Biochemist: The target is an acylphosphatase from Lactobacillales, and the binder is a nanobody, numbered sequentially along its chain.

Target: MRKKLVFHGKLSEGGVKYVAQRYAMQFHLTGVSSRGPEGTVVAEVQGNEDAIDQFKKKMAAGNQFFSVDKIDEETIPEIDEKMFRIG

Starting nanobody: QVQLVESGGGSVQAGGSLRLSCAASGSIFRIPVMGWYRQAPGKQRELVAAITDNGGTNYADFVKGRFTISRDNAKNTVYLQMNSLKPEDTAVYYCKAPVITSKSSYTWTAYWGQGTQVTVSS

Predicted structure:
Amino acid sequence: MRKKLVFHGKLSEGGVKYVAQRYAMQFHLTGVSSRGPEGTVVAEVQGNEDAIDQFKKKMAAGNQFFSVDKIDEETIPEIDEKMFRIG
Amino acid sequence: QVQLVESGGGSVQAGGSLRLSCAASGSIFRIPVMGWYRQAPGKQRELVAAITDNGGTNYADFVKGRFTISRDNAKNTVYLQMNSLKPEDTAVYYCKAPVITSKSSYTWTAYWGQGTQVTVSS
């Protein structure tokens, strides 16, 4: 399955797009992360549903540089891709 | 209608220990992760530790080895055992959790406690 996730919070520091890429690779997800409007980070993630849940939990935990206050999600069509890229 | 309530803060001498607790109450379907953040005067709020609903833990580099996070899923409560406390650990400690209030929710929204003061004197 593929999901569009919009992360809200204190996301200006901490290289959040790269953190998302690292977690996606860890859980064998493909997709893309990019900056969204109004300080958000948008990630499209594709793979196993349990892997997407693990990705969401890792992002929601944050780290010492960023925090997540809200995650919006939407199921979107799958695409043929092999990697998780930075958009 | 979700509340997070911290307790266990206070004053202690350097080298001492404290145990923080945070209980979530209200309309709760799932709490995927619970965590502790801290904010010292003049600093940004930062993650201390987090624990997932299946027991996975994550610690900030500065607290590994001294603090232990745990949770009781039946009580929707997270704990932070803080040992070998140092003056630099002085901060307001906040509980944070994304709480899912219904099975059909498409949004994870974080709730924060009011914070509990921890003061470590030399």

Where is the site?

Structural biologist: It spans the target's helical stretch from D53 to A61, the G62–Q64 loop and the S67–E73 strand. The nanobody's CDR1 and CDR2 face the helix, while CDR3 pairs with the strand through backbone hydrogen bonds. Every structure and outcome here is computed, not measured.

Biochemist: What does P32→W + Y106→F do, in CDR1 and CDR3?

Structural biologist: It scores far below the start. Originally P32 rests against target K57, and Y106 pairs with the backbone of target E73. The variant has no reliable docked structure, so its contacts are unknown.

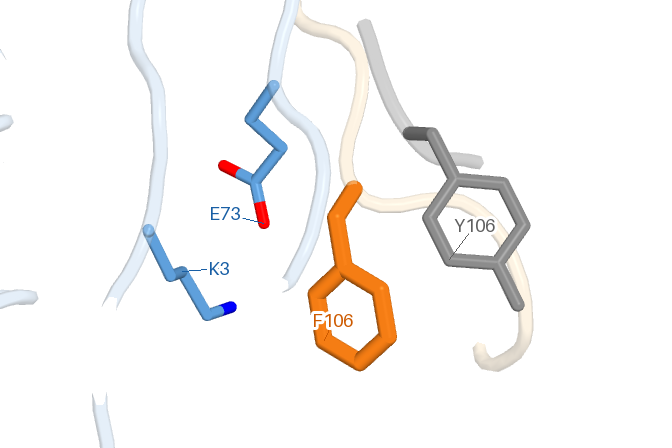
Y106→F near target K3 and E73, with the old side chain gray, the new one orange and target residues blue. Dashes in these pictures mark polar contacts in a single prediction; the text goes by what most predictions agree on, which may be fewer bonds.

Biochemist: And P32→L + Y106→K?

Structural biologist: Predicted affinity is much lower. Lysine could in principle complement target E73, but again no convincing complex emerges.

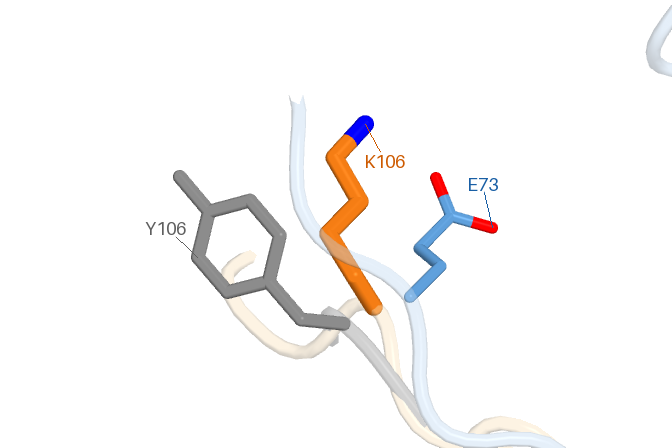
Y106→K beside target E73.

Biochemist: What about P32→E + Y106→S?

Structural biologist: That is expected to hurt badly too, and the docking stays uncertain. All these pairs remove proline, which may hold CDR1 in shape, but none separates the two positions.

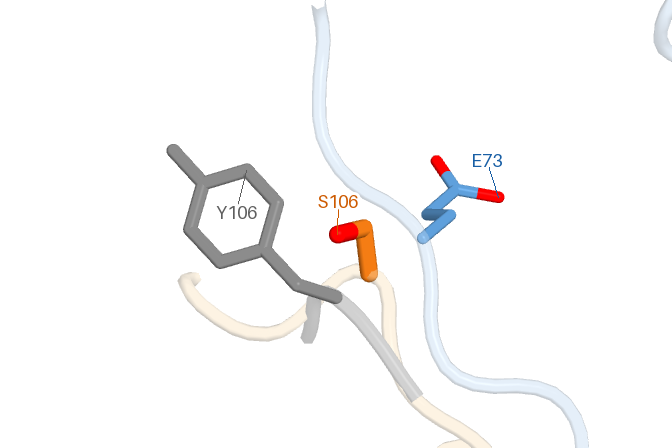
Y106→S beside target E73.

Biochemist: How does K96→W fare, at the base of CDR3?

Structural biologist: It falls far below the start in score, with no trustworthy binding geometry. K96 hydrogen-bonds to the backbone of target A60 and V68. A bulky, rigid ring probably cannot replace that flexible, charged reach.

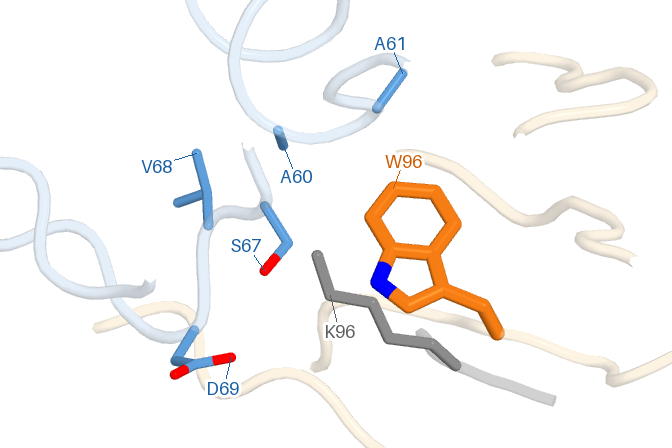
K96→W with target A60, A61 and S67–D69.

Biochemist: What comes of T52→I + T109→N, in CDR2 and CDR3?

Structural biologist: Predicted affinity is higher, making this the current lead. Residue 52 still lies against target K57, whose hydrocarbon stem may suit isoleucine, and 109 still only grazes D69 and K70. Binder K96 gains a salt bridge to target D69, and binder D61 a hydrogen bond to Q64. Meanwhile, binder Y37 and K96 lose their bonds to the backbone of target A61 and A60, respectively. Neither substitution can take sole credit.

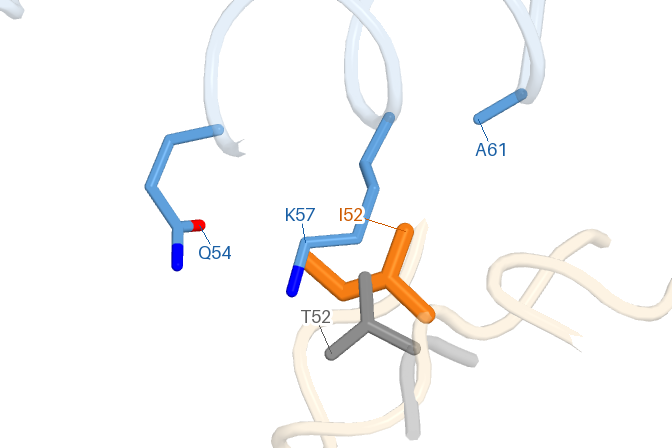
T52→I with target Q54, K57 and A61.

Biochemist: And N58→S in CDR2?

Structural biologist: It scores below the current lead. There, N58 hydrogen-bonds to the backbone of target G62. Serine makes no lasting contact, probably because it is too short.

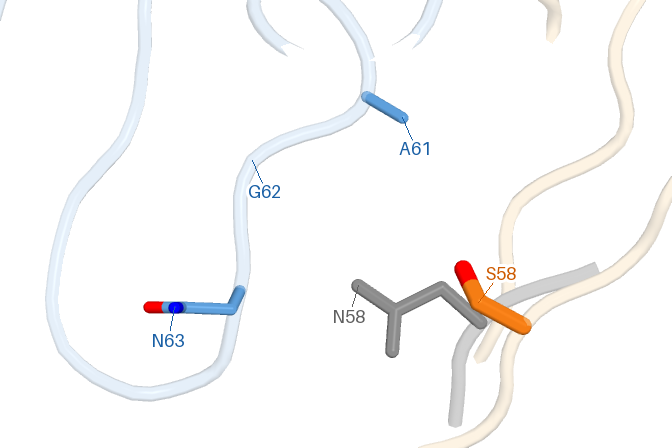
N58→S with target A61, G62 and N63.

Biochemist: What does P98→L do in CDR3?

Structural biologist: It is expected to help, and joins T52→I + T109→N in the current lead. Proline has no stable contact, whereas leucine settles against target A60 and D69. That added packing seems to outweigh losing binder Y106's backbone bond to E73 and binder D61's packing against Q64.

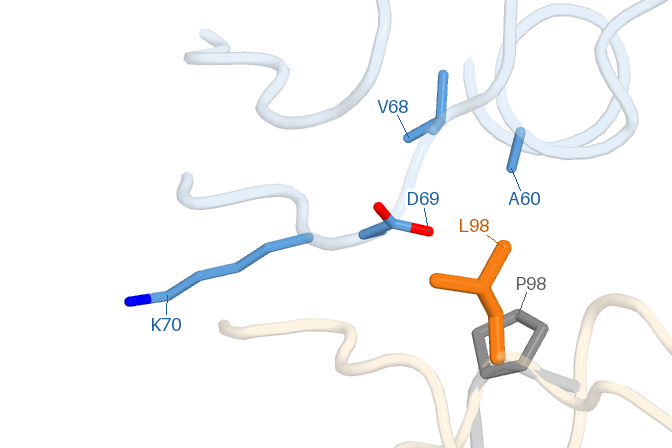
P98→L with target A60 and V68–K70.

Biochemist: How about D53→M + T107→S, in the binder's CDR2 and CDR3?

Structural biologist: Predicted affinity is far lower. Binder D53 forms a salt bridge with target K57, while uncharged methionine finds no steady partner. Serine keeps threonine's hydrogen bond to target D72 but loses its packing against K70. Either loss could contribute.

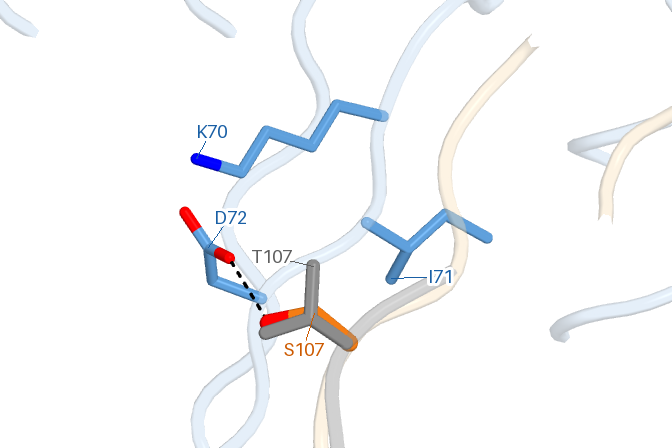
T107→S with target K70, I71 and D72.

Biochemist: What happens with A110→Y in CDR3?

Structural biologist: It scores far below the current lead. A110 sits against target D69 and pairs with its backbone. With tyrosine, no dependable complex is predicted, perhaps because the ring crowds the paired strands.

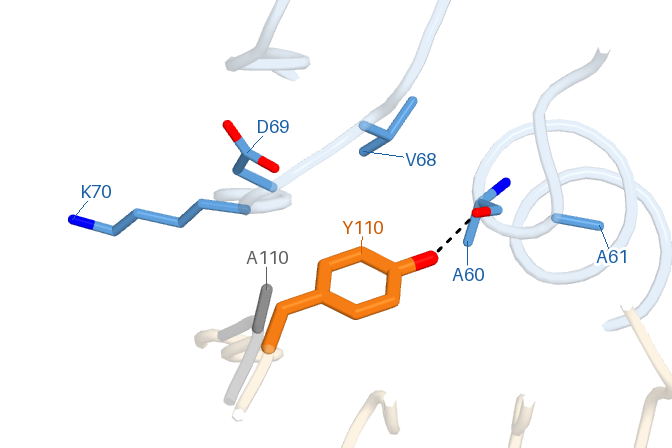
A110→Y with target A60, A61 and V68–K70.

Biochemist: And P32→I alone?

Structural biologist: It is expected to hurt considerably. Isoleucine still touches target K57, but binder R30 loses its salt bridge to target D53, binder N54 its hydrogen bond to Q54, and binder Y106 its packing against E73. These scattered losses suggest that proline positions the loop, which could also explain the earlier pairs.

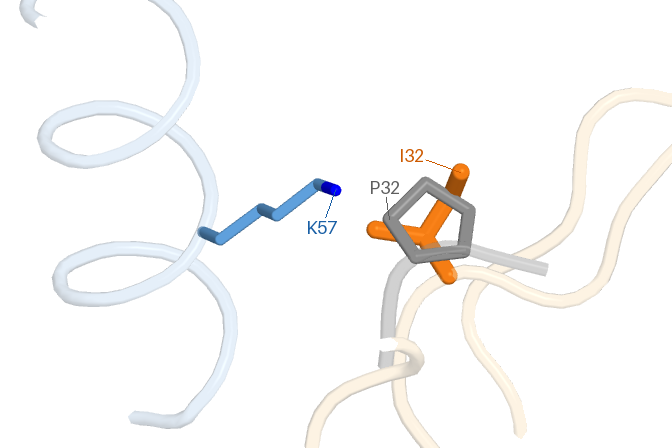
P32→I beside target K57.

Biochemist: What about V33→L + D53→S, in the binder's CDR1 and CDR2?

Structural biologist: The predicted affinity is much lower. Leucine covers target A60 and A61, as valine does. Serine reduces the salt bridge with target K57 to a hydrogen bond, and binder R30's bridge to target D53 disappears. Both variants that remove this binder aspartate score poorly, so its charge probably matters, though neither isolates it.

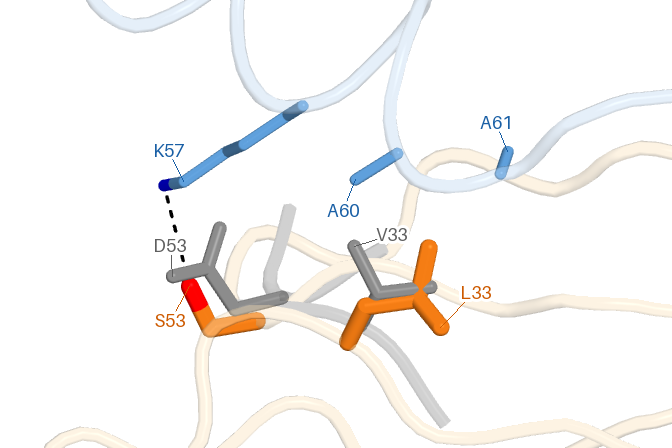
V33→L + D53→S with target K57, A60 and A61.

Biochemist: How does N58→Q + T107→S compare?

Structural biologist: It scores about level with the current lead, which stays. Glutamine preserves the amide's bond to the target G62 backbone. Serine again holds target D72 but not K70, and binder Y106 regains its backbone bond to E73. Serine's apparent tolerance here points toward D53→M as the main cost in its earlier pairing.

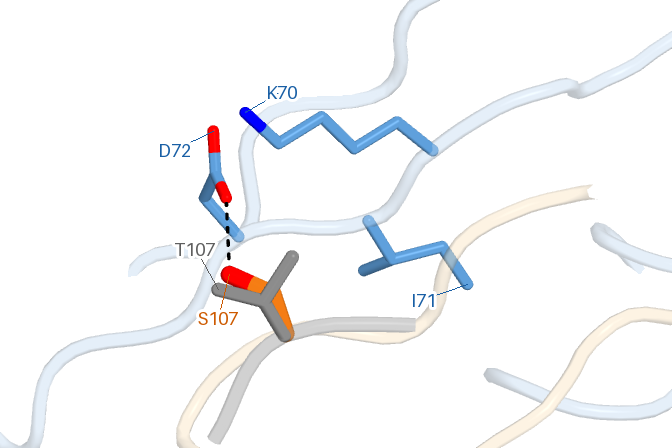
T107→S with target K70, I71 and D72.

Biochemist: And R30→Y + Y106→E, in CDR1 and CDR3?

Structural biologist: This pair is expected to hurt. Tyrosine at 30 trades the salt bridge with target D53 for a hydrogen bond to K57. Glutamate still packs against target E73, but puts like charges together, a plausible penalty. Binder D53 adds packing against K57, while binder N54 loses its bond to Q54.

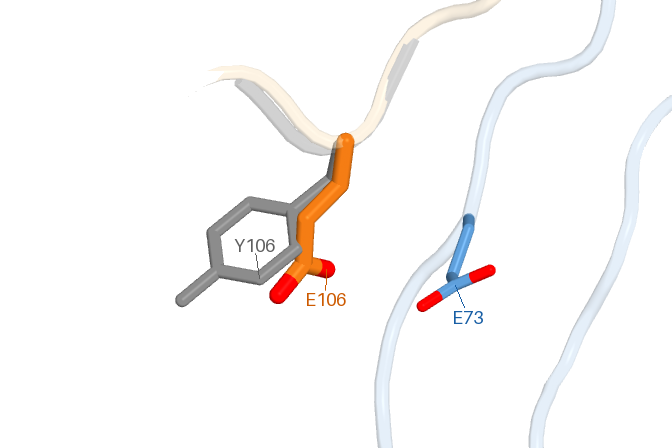
Y106→E beside target E73.

Biochemist: What does R30→L + Y106→G give?

Structural biologist: Predicted affinity is essentially unchanged, so the current lead stands. Leucine makes no steady contact, and glycine only brushes target K56, I71 and E73. Neither original side chain seems essential. Perhaps R30's attraction to target D53 is offset by its closeness to positive K57.

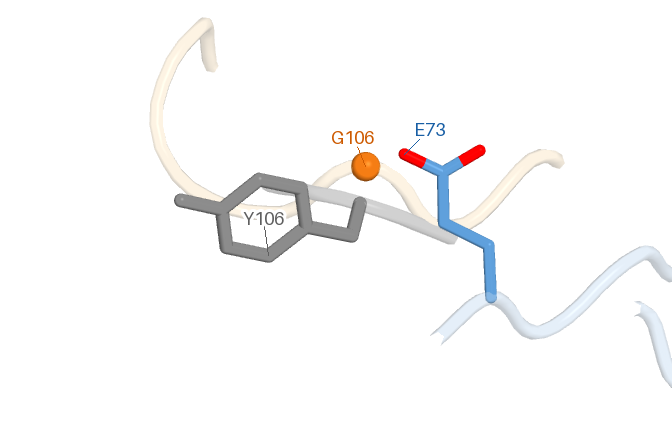
Y106→G beside target E73.

Biochemist: What about N58→Y + A110→R?

Structural biologist: It scores well below the current lead, by a large margin. Tyrosine exchanges the bond to target G62 for packing against N63. Arginine keeps the backbone pairing with target D69 and adds a salt bridge, but binder K96 loses its own bridge to D69. The two may compete, although either substitution could be responsible.

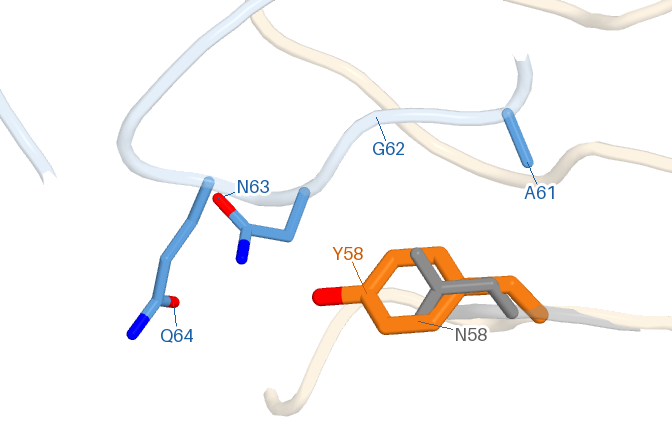
N58→Y with target A61–Q64.

Biochemist: And Y106→T + N109→T in CDR3?

Structural biologist: Predicted affinity is higher, and this becomes the current lead. T106 packs against target E73 as tyrosine does, while 109, back to its starting residue, merely skims D69. Threonine's liking for strands may steady CDR3, but the contacts don't explain the gain or apportion it.

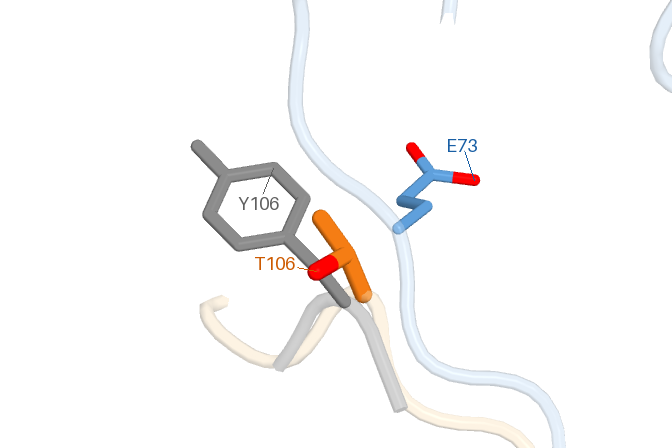
Y106→T beside target E73.

Biochemist: Which design is best overall?

Structural biologist: That one, carrying T52→I + P98→L + Y106→T. It scores far above the start, with a confidently predicted interface.

Its sequence: QVQLVESGGGSVQAGGSLRLSCAASGSIFRIPVMGWYRQAPGKQRELVAAIIDNGGTNYADFVKGRFTISRDNAKNTVYLQMNSLKPEDTAVYYCKALVITSKSSTTWTAYWGQGTQVTVSS

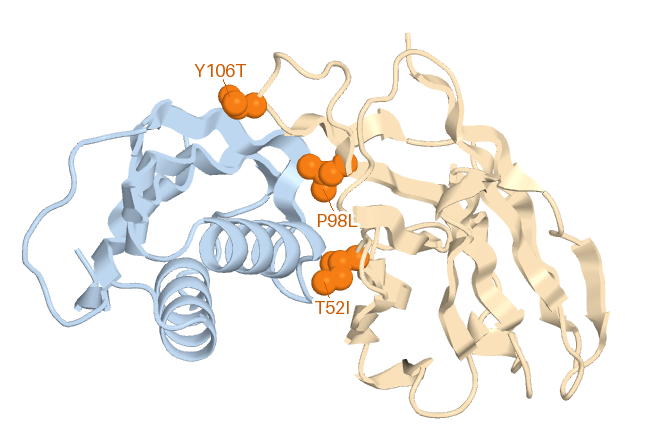
The final complex, with the target pale blue, the binder pale orange and side chains that differ from the start as orange spheres.

Biochemist: So what does this target want from a binder?

Structural biologist: The predictions favor nonpolar packing along its helix, from binder V33, I52, L98 and W108 around target K57 and A60. Along its strand, they favor backbone pairing from W108 to target I71 and from a small A110 to D69. Binder 53 appears to need a negative charge facing target K57, 96 a lysine reaching V68 and D69, and 58 an amide reaching G62. Keep proline at 32, probably for loop shape. Positions 30, 106 and 107 look more forgiving, with threonine at 106 in the best design. Avoid bulky rings at 96 and 110 and a short side chain at 58, and be wary of an acid beside target E73 or a second positive charge competing for D69.